Designing a minibinder against a Myb-like domain

The starting design is a 93-residue minibinder that rests its first two helices against a Myb-like domain-containing protein from Hepatospora eriocheir. All structures and binding effects described here are computed, not measured.

Target sequence: MLREIINKLVNKYGITNWNKISIILNRKYNINITSKECKEVYDNKEYISIDVNLLLNIYEEYPNQWNTISDVISKFYNKKVTNKNCYKEYLKIIRDLSKVK

Starting binder: NPLSASELEDLRLYLEFRRLFRRVMRSKFSEEQKFFFIKNLLNYSSAVRNAKSPKAKEKSRKSMKKYFKALEKELEEFEEESGDDDDDKKKSQ

In silico complex, binder last:
């Protein structure tokens, strides 16, 4: 949600107006954030949710080959999905699956 | 607790999904065609998962099984036509 709002504001005000973007986030969205933090969120590549079945089955084809997994997933979604994003999504899945008694 | 009949059927469907996903990825289809098949597999899987009633879930399972058969036929026909040649890396190296 924060990243989506920042992307919208960047589209409207450009990448040189971080002070204005932070003010809007504080005033309109009640999000306590500095201009530096807005830029950091924007400069970090967008985090993409990955279909669980897609990711697990691509992982089985390329175990621990995160650059290859990233390339395939990125082509599938037709946008950049970094290896770090893929790995974080995988860790979420593994943690959910490890909920045993 | 042993798996219910419903849970056993979902497990069987998942195993078949996994087998076909793997065959598609290892096939010589173009990336565009592979992703088309994968998107269909994912859509059918999602329809079963998101079904709001047991009756809707069973209808979705039937559709998924029909797609499995259609996809298997596509894979078999393509492999025959392309003369699958991933062959000489047998055991001996």
């Amino acid at each position: 949600m924060l990243r989506e709002i920042i992307n919208k504001l960047v589209n409207k005000y450009g990448i040189t107006n971080w002070n204005k973007i932070s003010i809007i986030l504080n005033r309109k969205y009640n999000i306590n954030i500095t201009s530096k933090e807005c830029k950091e969120v924007y400069d970090n590549k967008e985090y993409i949710s990955i279909d669980v079945n897609l990711l697990l089955n691509i992982y089985e084809e390329y175990p621990n080959q995160w650059n290859t997994i990233s390339d395939v997933i990125s082509k599938f979604y037709n946008k950049k999905v970094t290896n770090k994003n893929c790995y974080k999504e995988y860790l979420k899945i593994i943690r959910d699956l490890s909920k045993v008694k | 607790n042993p798996l219910s009949a419903s849970e056993l059927e979902d497990l069987r469907l998942y195993l078949e999904f996994r087998r076909l996903f793997r065959r598609v990825m290892r096939s010589k289809f173009s990336e565009e065609q592979k992703f088309f098949f994968i998107k269909n597999l994912l859509n059918y899987s999602s329809a079963v998962r998101n079904a709001k009633s047991p009756k809707a879930k069973e209808k979705s399972r039937k559709s998924m099984k029909k797609y499995f058969k259609a996809l298997e036929k596509e894979l078999e026909e393509f492999e025959e036509e392309s003369g699958d040649d991933d062959d000489d890396k047998k055991k001996s190296q």

On the binder's first helix, Phe17, Phe21 and Met25 cover a stretch of the target made of Asn53, Leu54, Asn57 and Ile58. Beside them, Arg18 forms a salt bridge with target Glu60, while Arg22 and Arg26 pair with target Glu61. On the second helix, Phe35, Ile38, Lys39 and Leu42 gather around target Phe76, Glu31 pairs with target Lys75, and Ser45 hydrogen-bonds to target Asn53. Each step edits the template, meaning the best design so far.

When you put Arg26Lys into the binder, predicted affinity for the target falls. Arg26, on the first helix, pairs with target Glu61, but the lysine variant cannot be placed reliably on the target. Lysine keeps the charge, so the loss may reflect its shorter reach and narrower choice of hydrogen bonds.

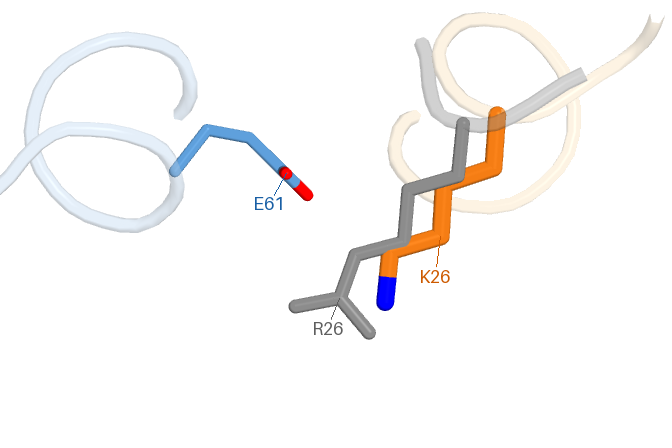
Arg26Lys beside target Glu61, with the old side chain gray, the new one orange and the target's residues blue. Throughout, dashed lines are the polar contacts of just the one model drawn; the text counts only contacts that most of the models share.

Predicted binding, given Arg49Pro, drops. Arg49, on the second helix, only grazes target Asp51 and Asn53. Proline makes no lasting contact, and binder Ser45 loses its hydrogen bond to Asn53. Lacking a backbone amide hydrogen, proline probably disturbs this part of the helix.

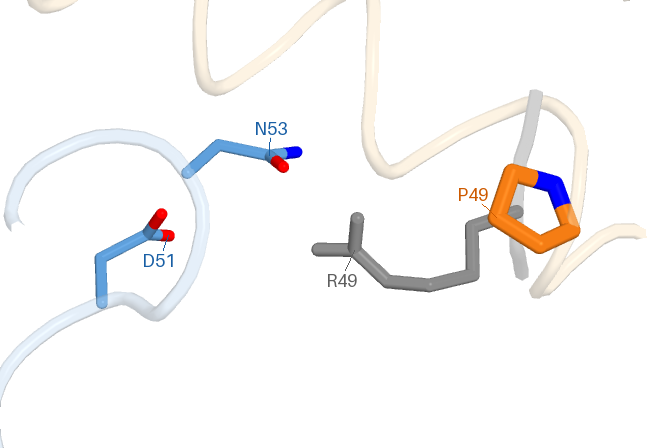
Arg49Pro with target Asp51 and Asn53.

Think of Arg22Ala, Arg26Val, Glu31Asn and Lys39Arg together as a large downgrade to predicted binding. The first three edits remove the binder's salt bridges to target Glu61 and Lys75, and the fourth changes a side chain lying on target Phe76. No dependable binding arrangement emerges. Lost charge pairing is a plausible cause, but the edits cannot be judged separately here.

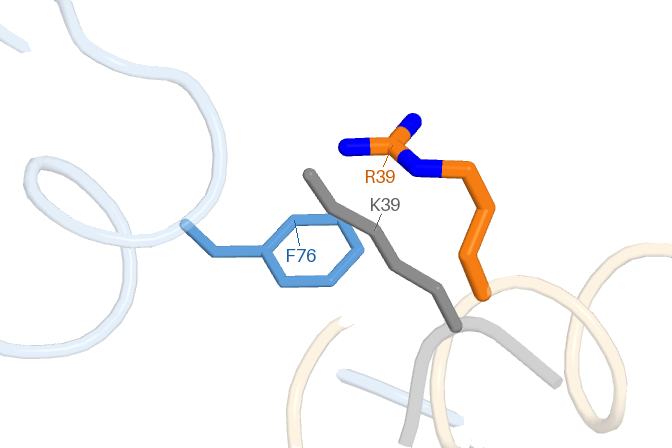
Lys39Arg, one edit of this step, beside target Phe76.

Combining Arg18Lys, Phe21Trp, Arg22Lys and Ser45Asp renders the binder much less sticky in the prediction. Lysines replace the partners of target Glu60 and Glu61, a bulkier ring replaces the one on target Leu54, Asn57 and Ile58, and a charge replaces the hydroxyl bonded to target Asn53. The variant's position is uncertain, and any of these could be responsible.

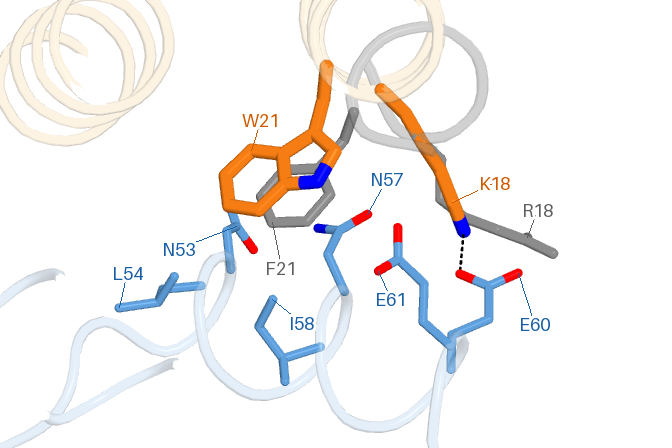
Phe21Trp and Arg18Lys with target Asn53, Leu54, Asn57, Ile58, Glu60 and Glu61.

With Ser46Thr, the binder likely ranks alongside the template. Ser46, on the second helix, has no consistent contact, and threonine merely brushes target Asp51. The extra methyl group seems to matter little, and the template keeps serine.

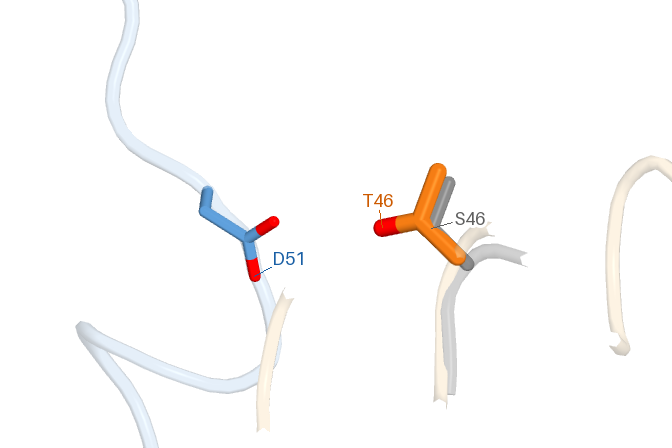
Ser46Thr near target Asp51.

Versus the template, the Leu42Glu variant is predicted to be a far weaker binder. Leu42, on the second helix, sits against target Asn53, Leu54 and Phe76, and with glutamate the complex has no well-defined arrangement. Burying a negative charge by these nonpolar side chains, close to target Asp51, is probably costly.

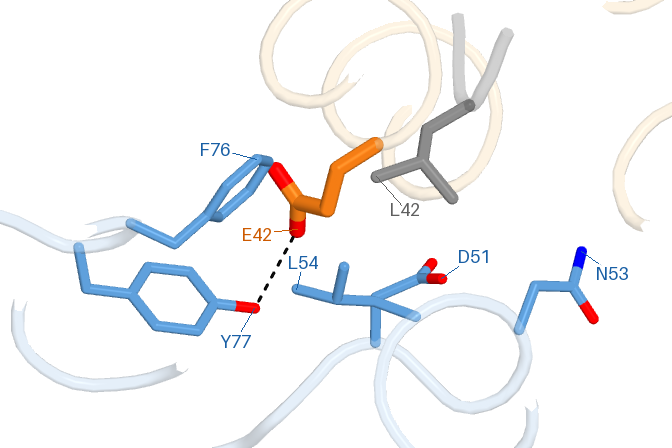
Leu42Glu among target Asp51, Asn53, Leu54, Phe76 and Tyr77.

When you put Lys39Arg into the binder alone, predicted affinity rises. Lysine lies against target Phe76; arginine does the same and also hydrogen-bonds to that residue's backbone. Its flat guanidinium group, rich in hydrogen-bond donors, appears well suited to the spot. This edit enters the template, and its presence in the third step shows how a group can hide a useful member.

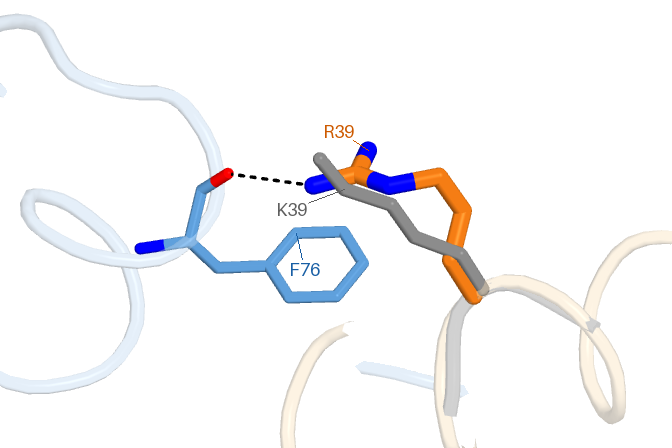
Lys39Arg beside target Phe76.

Predicted binding, given Phe21Leu, Arg26Phe, Glu31Trp and Leu42Ser, drops sharply. Aromatic rings replace the charged partners of target Glu61 and Lys75, while smaller side chains replace those on either side of target Leu54. The variant finds no convincing placement. Charge pairing and nonpolar packing may both suffer, in unknown proportions.

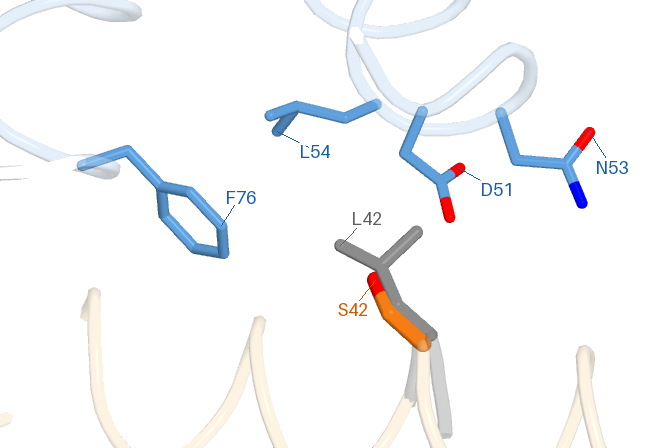
Leu42Ser with target Asp51, Asn53, Leu54 and Phe76, the variant laid onto the earlier design's pose.

Think of Phe21Ile as a large downgrade to computed binding. The Phe21 ring spreads from the first helix over target Leu54, Asn57 and Ile58, and with isoleucine the binder no longer docks reliably. Being hydrophobic is apparently not enough: a shorter, branched side chain probably cannot cover the same surface.

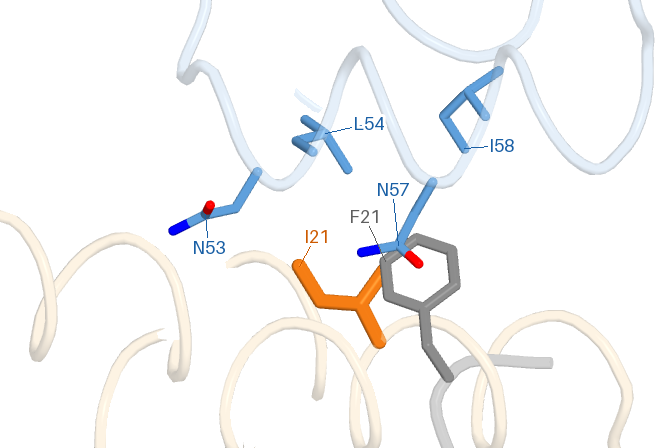
Phe21Ile facing target Asn53, Leu54, Asn57 and Ile58.

Tyr14Ala renders the binder much less sticky in the prediction. Tyr14, on the first helix, makes only glancing contact with target Asn53 and Asn57. Alanine holds no regular contact, while binder Phe17 picks up packing against Asn57. These small shifts do not explain so large a loss.

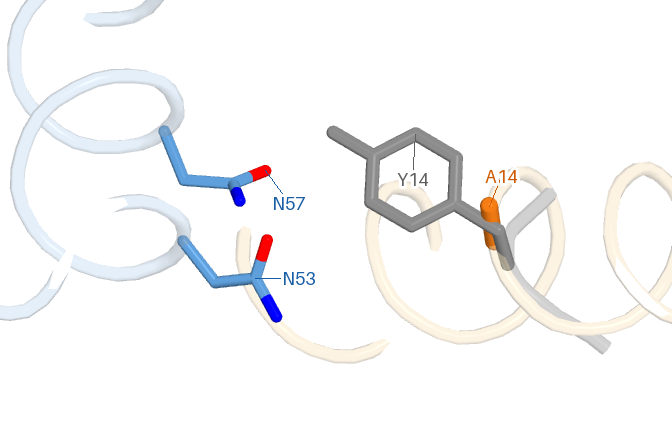
Tyr14Ala near target Asn53 and Asn57.

With Glu7Gln, the binder likely ranks level with the template. Neither side chain keeps contact with the target from this early position on the first helix, so removing the charge presumably changes little. Glu7 stays.

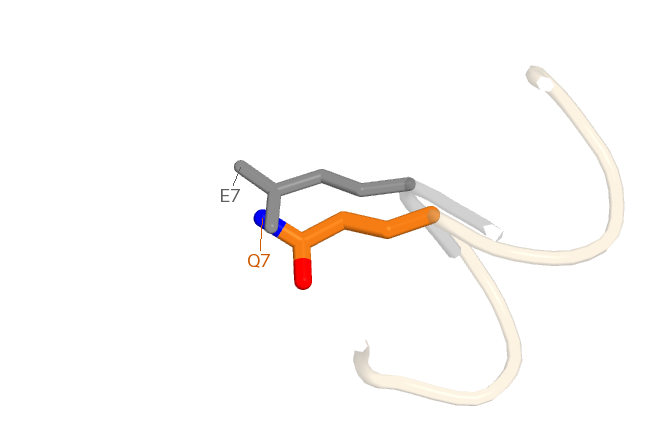
Glu7Gln, with no target residue close enough to be drawn.

Versus the template, the variant carrying Arg22Asn, Arg26Tyr, Arg39Lys and Leu42Ser is predicted to bind far more weakly. It gives up the arginines paired with target Glu61, the arginine bonded to the backbone of target Phe76, and the leucine against target Leu54. No trustworthy complex results. The seventh step suggests that returning to lysine costs something, but the shares of the others are unknown.

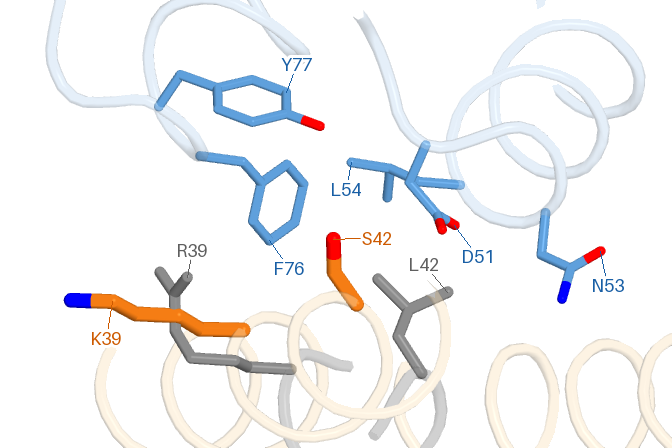
Leu42Ser and Arg39Lys with target Asp51, Asn53, Leu54, Phe76 and Tyr77.

When you put Met25Arg into the binder, predicted affinity falls. Met25, on the first helix, rests on target Ile58. Arginine keeps that contact and adds a salt bridge to target Glu61, and binder Leu42 now meets target Asp51. However, binder Arg22 and Arg26 lose their bridges to Glu61. The new arginine seems to displace its neighbours, so here the added bridge comes at a price.

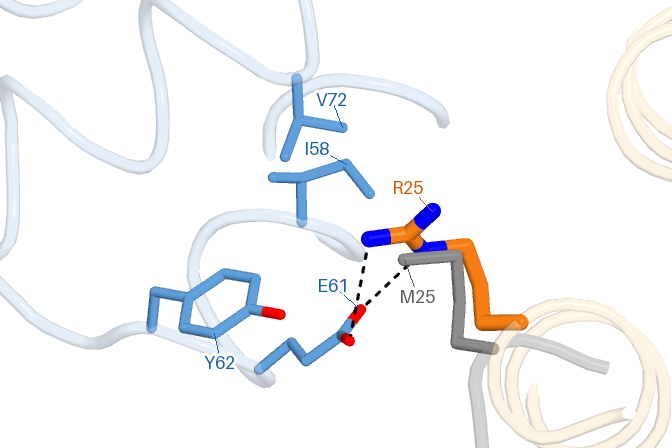
Met25Arg with target Ile58, Glu61, Tyr62 and Val72.

Predicted binding, given Tyr14Ala, Met25Arg, Leu42Ala and Leu75Val, rises, and all four enter the template. Ala14 just reaches target Asn53. Arg25 again takes target Glu61 from Arg22 and Arg26, this time without packing on target Ile58. Ala42 sits against target Asp51 and Leu54, giving up leucine's contacts with Asn53 and Phe76. Binder position 75, on the third helix, stays out of the interface.

The first helix also shifts its contacts: Phe17 gains target Leu54, Arg18 gains target Asn57, and Phe21 trades Leu54 for target Glu61. Tyr14Ala and Met25Arg each lower predicted binding alone, so their effects appear to depend on context. Smaller side chains may let the helices settle differently, but no single edit can take the credit.

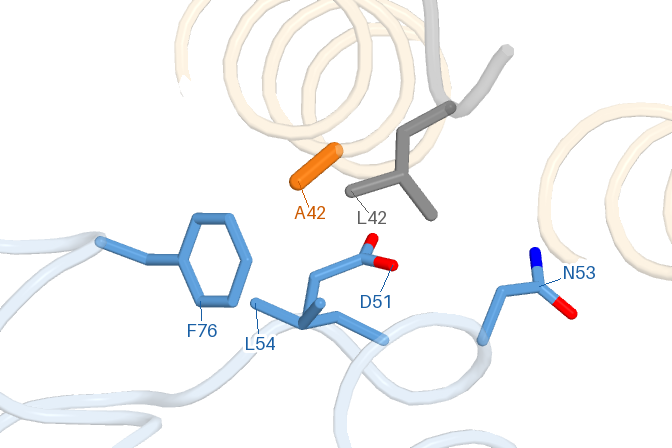
Leu42Ala, one edit of this step, with target Asp51, Asn53, Leu54 and Phe76.

Think of Phe35Thr as an upgrade to predicted binding. In the template, Phe35 on the second helix lies against target Lys75 and Phe76. Threonine touches only Phe76, and binder Arg39 now packs steadily on that ring. Removing bulk may give the arginine room to settle. The edit is carried forward.

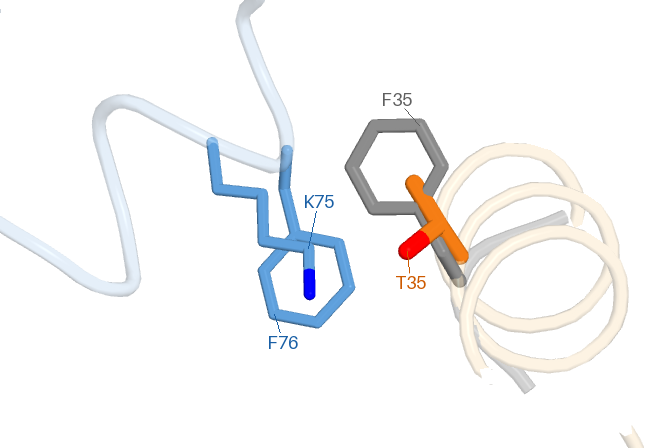
Phe35Thr beside target Lys75 and Phe76.

Ala14Glu renders the binder less sticky in the prediction, so the template keeps alanine. Both side chains only skim target Asn53, but binder Phe21 loses its packing on target Glu61. A negative charge may be unwelcome facing this acidic surface, though the direct contacts say little.

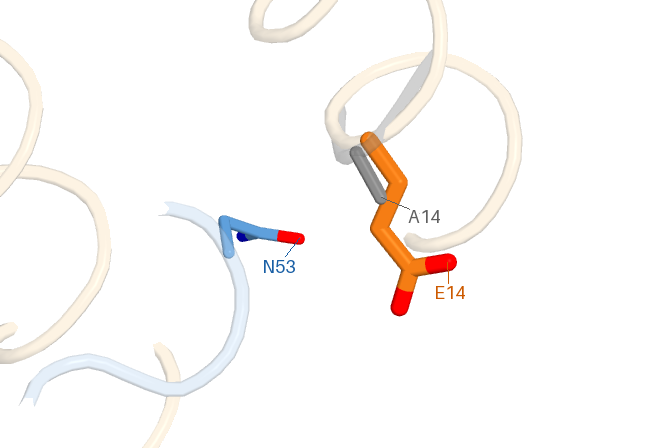
Ala14Glu near target Asn53.

The best design overall comes from the fifteenth step and is predicted to bind far better than the start, with a confidently modelled interface. It carries Tyr14Ala, Met25Arg, Phe35Thr, Lys39Arg, Leu42Ala and Leu75Val.

Final binder: NPLSASELEDLRLALEFRRLFRRVRRSKFSEEQKTFFIRNLANYSSAVRNAKSPKAKEKSRKSMKKYFKALEKEVEEFEEESGDDDDDKKKSQ

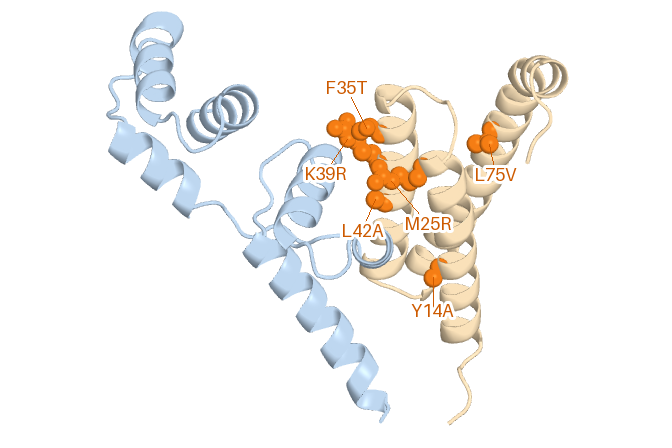
The whole final complex, target pale blue and binder pale orange, with side chains that differ from the start as orange spheres.

For this target, the predictions favor aromatic cover over its Asn53 to Ile58 stretch, supplied by binder Phe17 and especially Phe21. They favor arginines facing its acids, with Arg18 and Arg22 on Glu60, Arg25 on Glu61 and Arg49 on Asp96, while binder Glu31 meets target Lys75. Around target Phe76 they favor a compact Thr35, a nonpolar Ile38, and an Arg39 that bonds to the backbone of Lys75 and Phe76. Binder position 42 suits an uncharged, nonpolar side chain, alanine in the final setting, next to Ser45 and Ser46, which hydrogen-bond to target Asp51.

The predictions argue against glutamate at binder positions 14 and 42, isoleucine at 21, proline at 49, and lysine for arginine at 26 or 39. They also warn against transferring Ala14 or Arg25 singly, since each appears in an improved design only alongside the other edits of its step.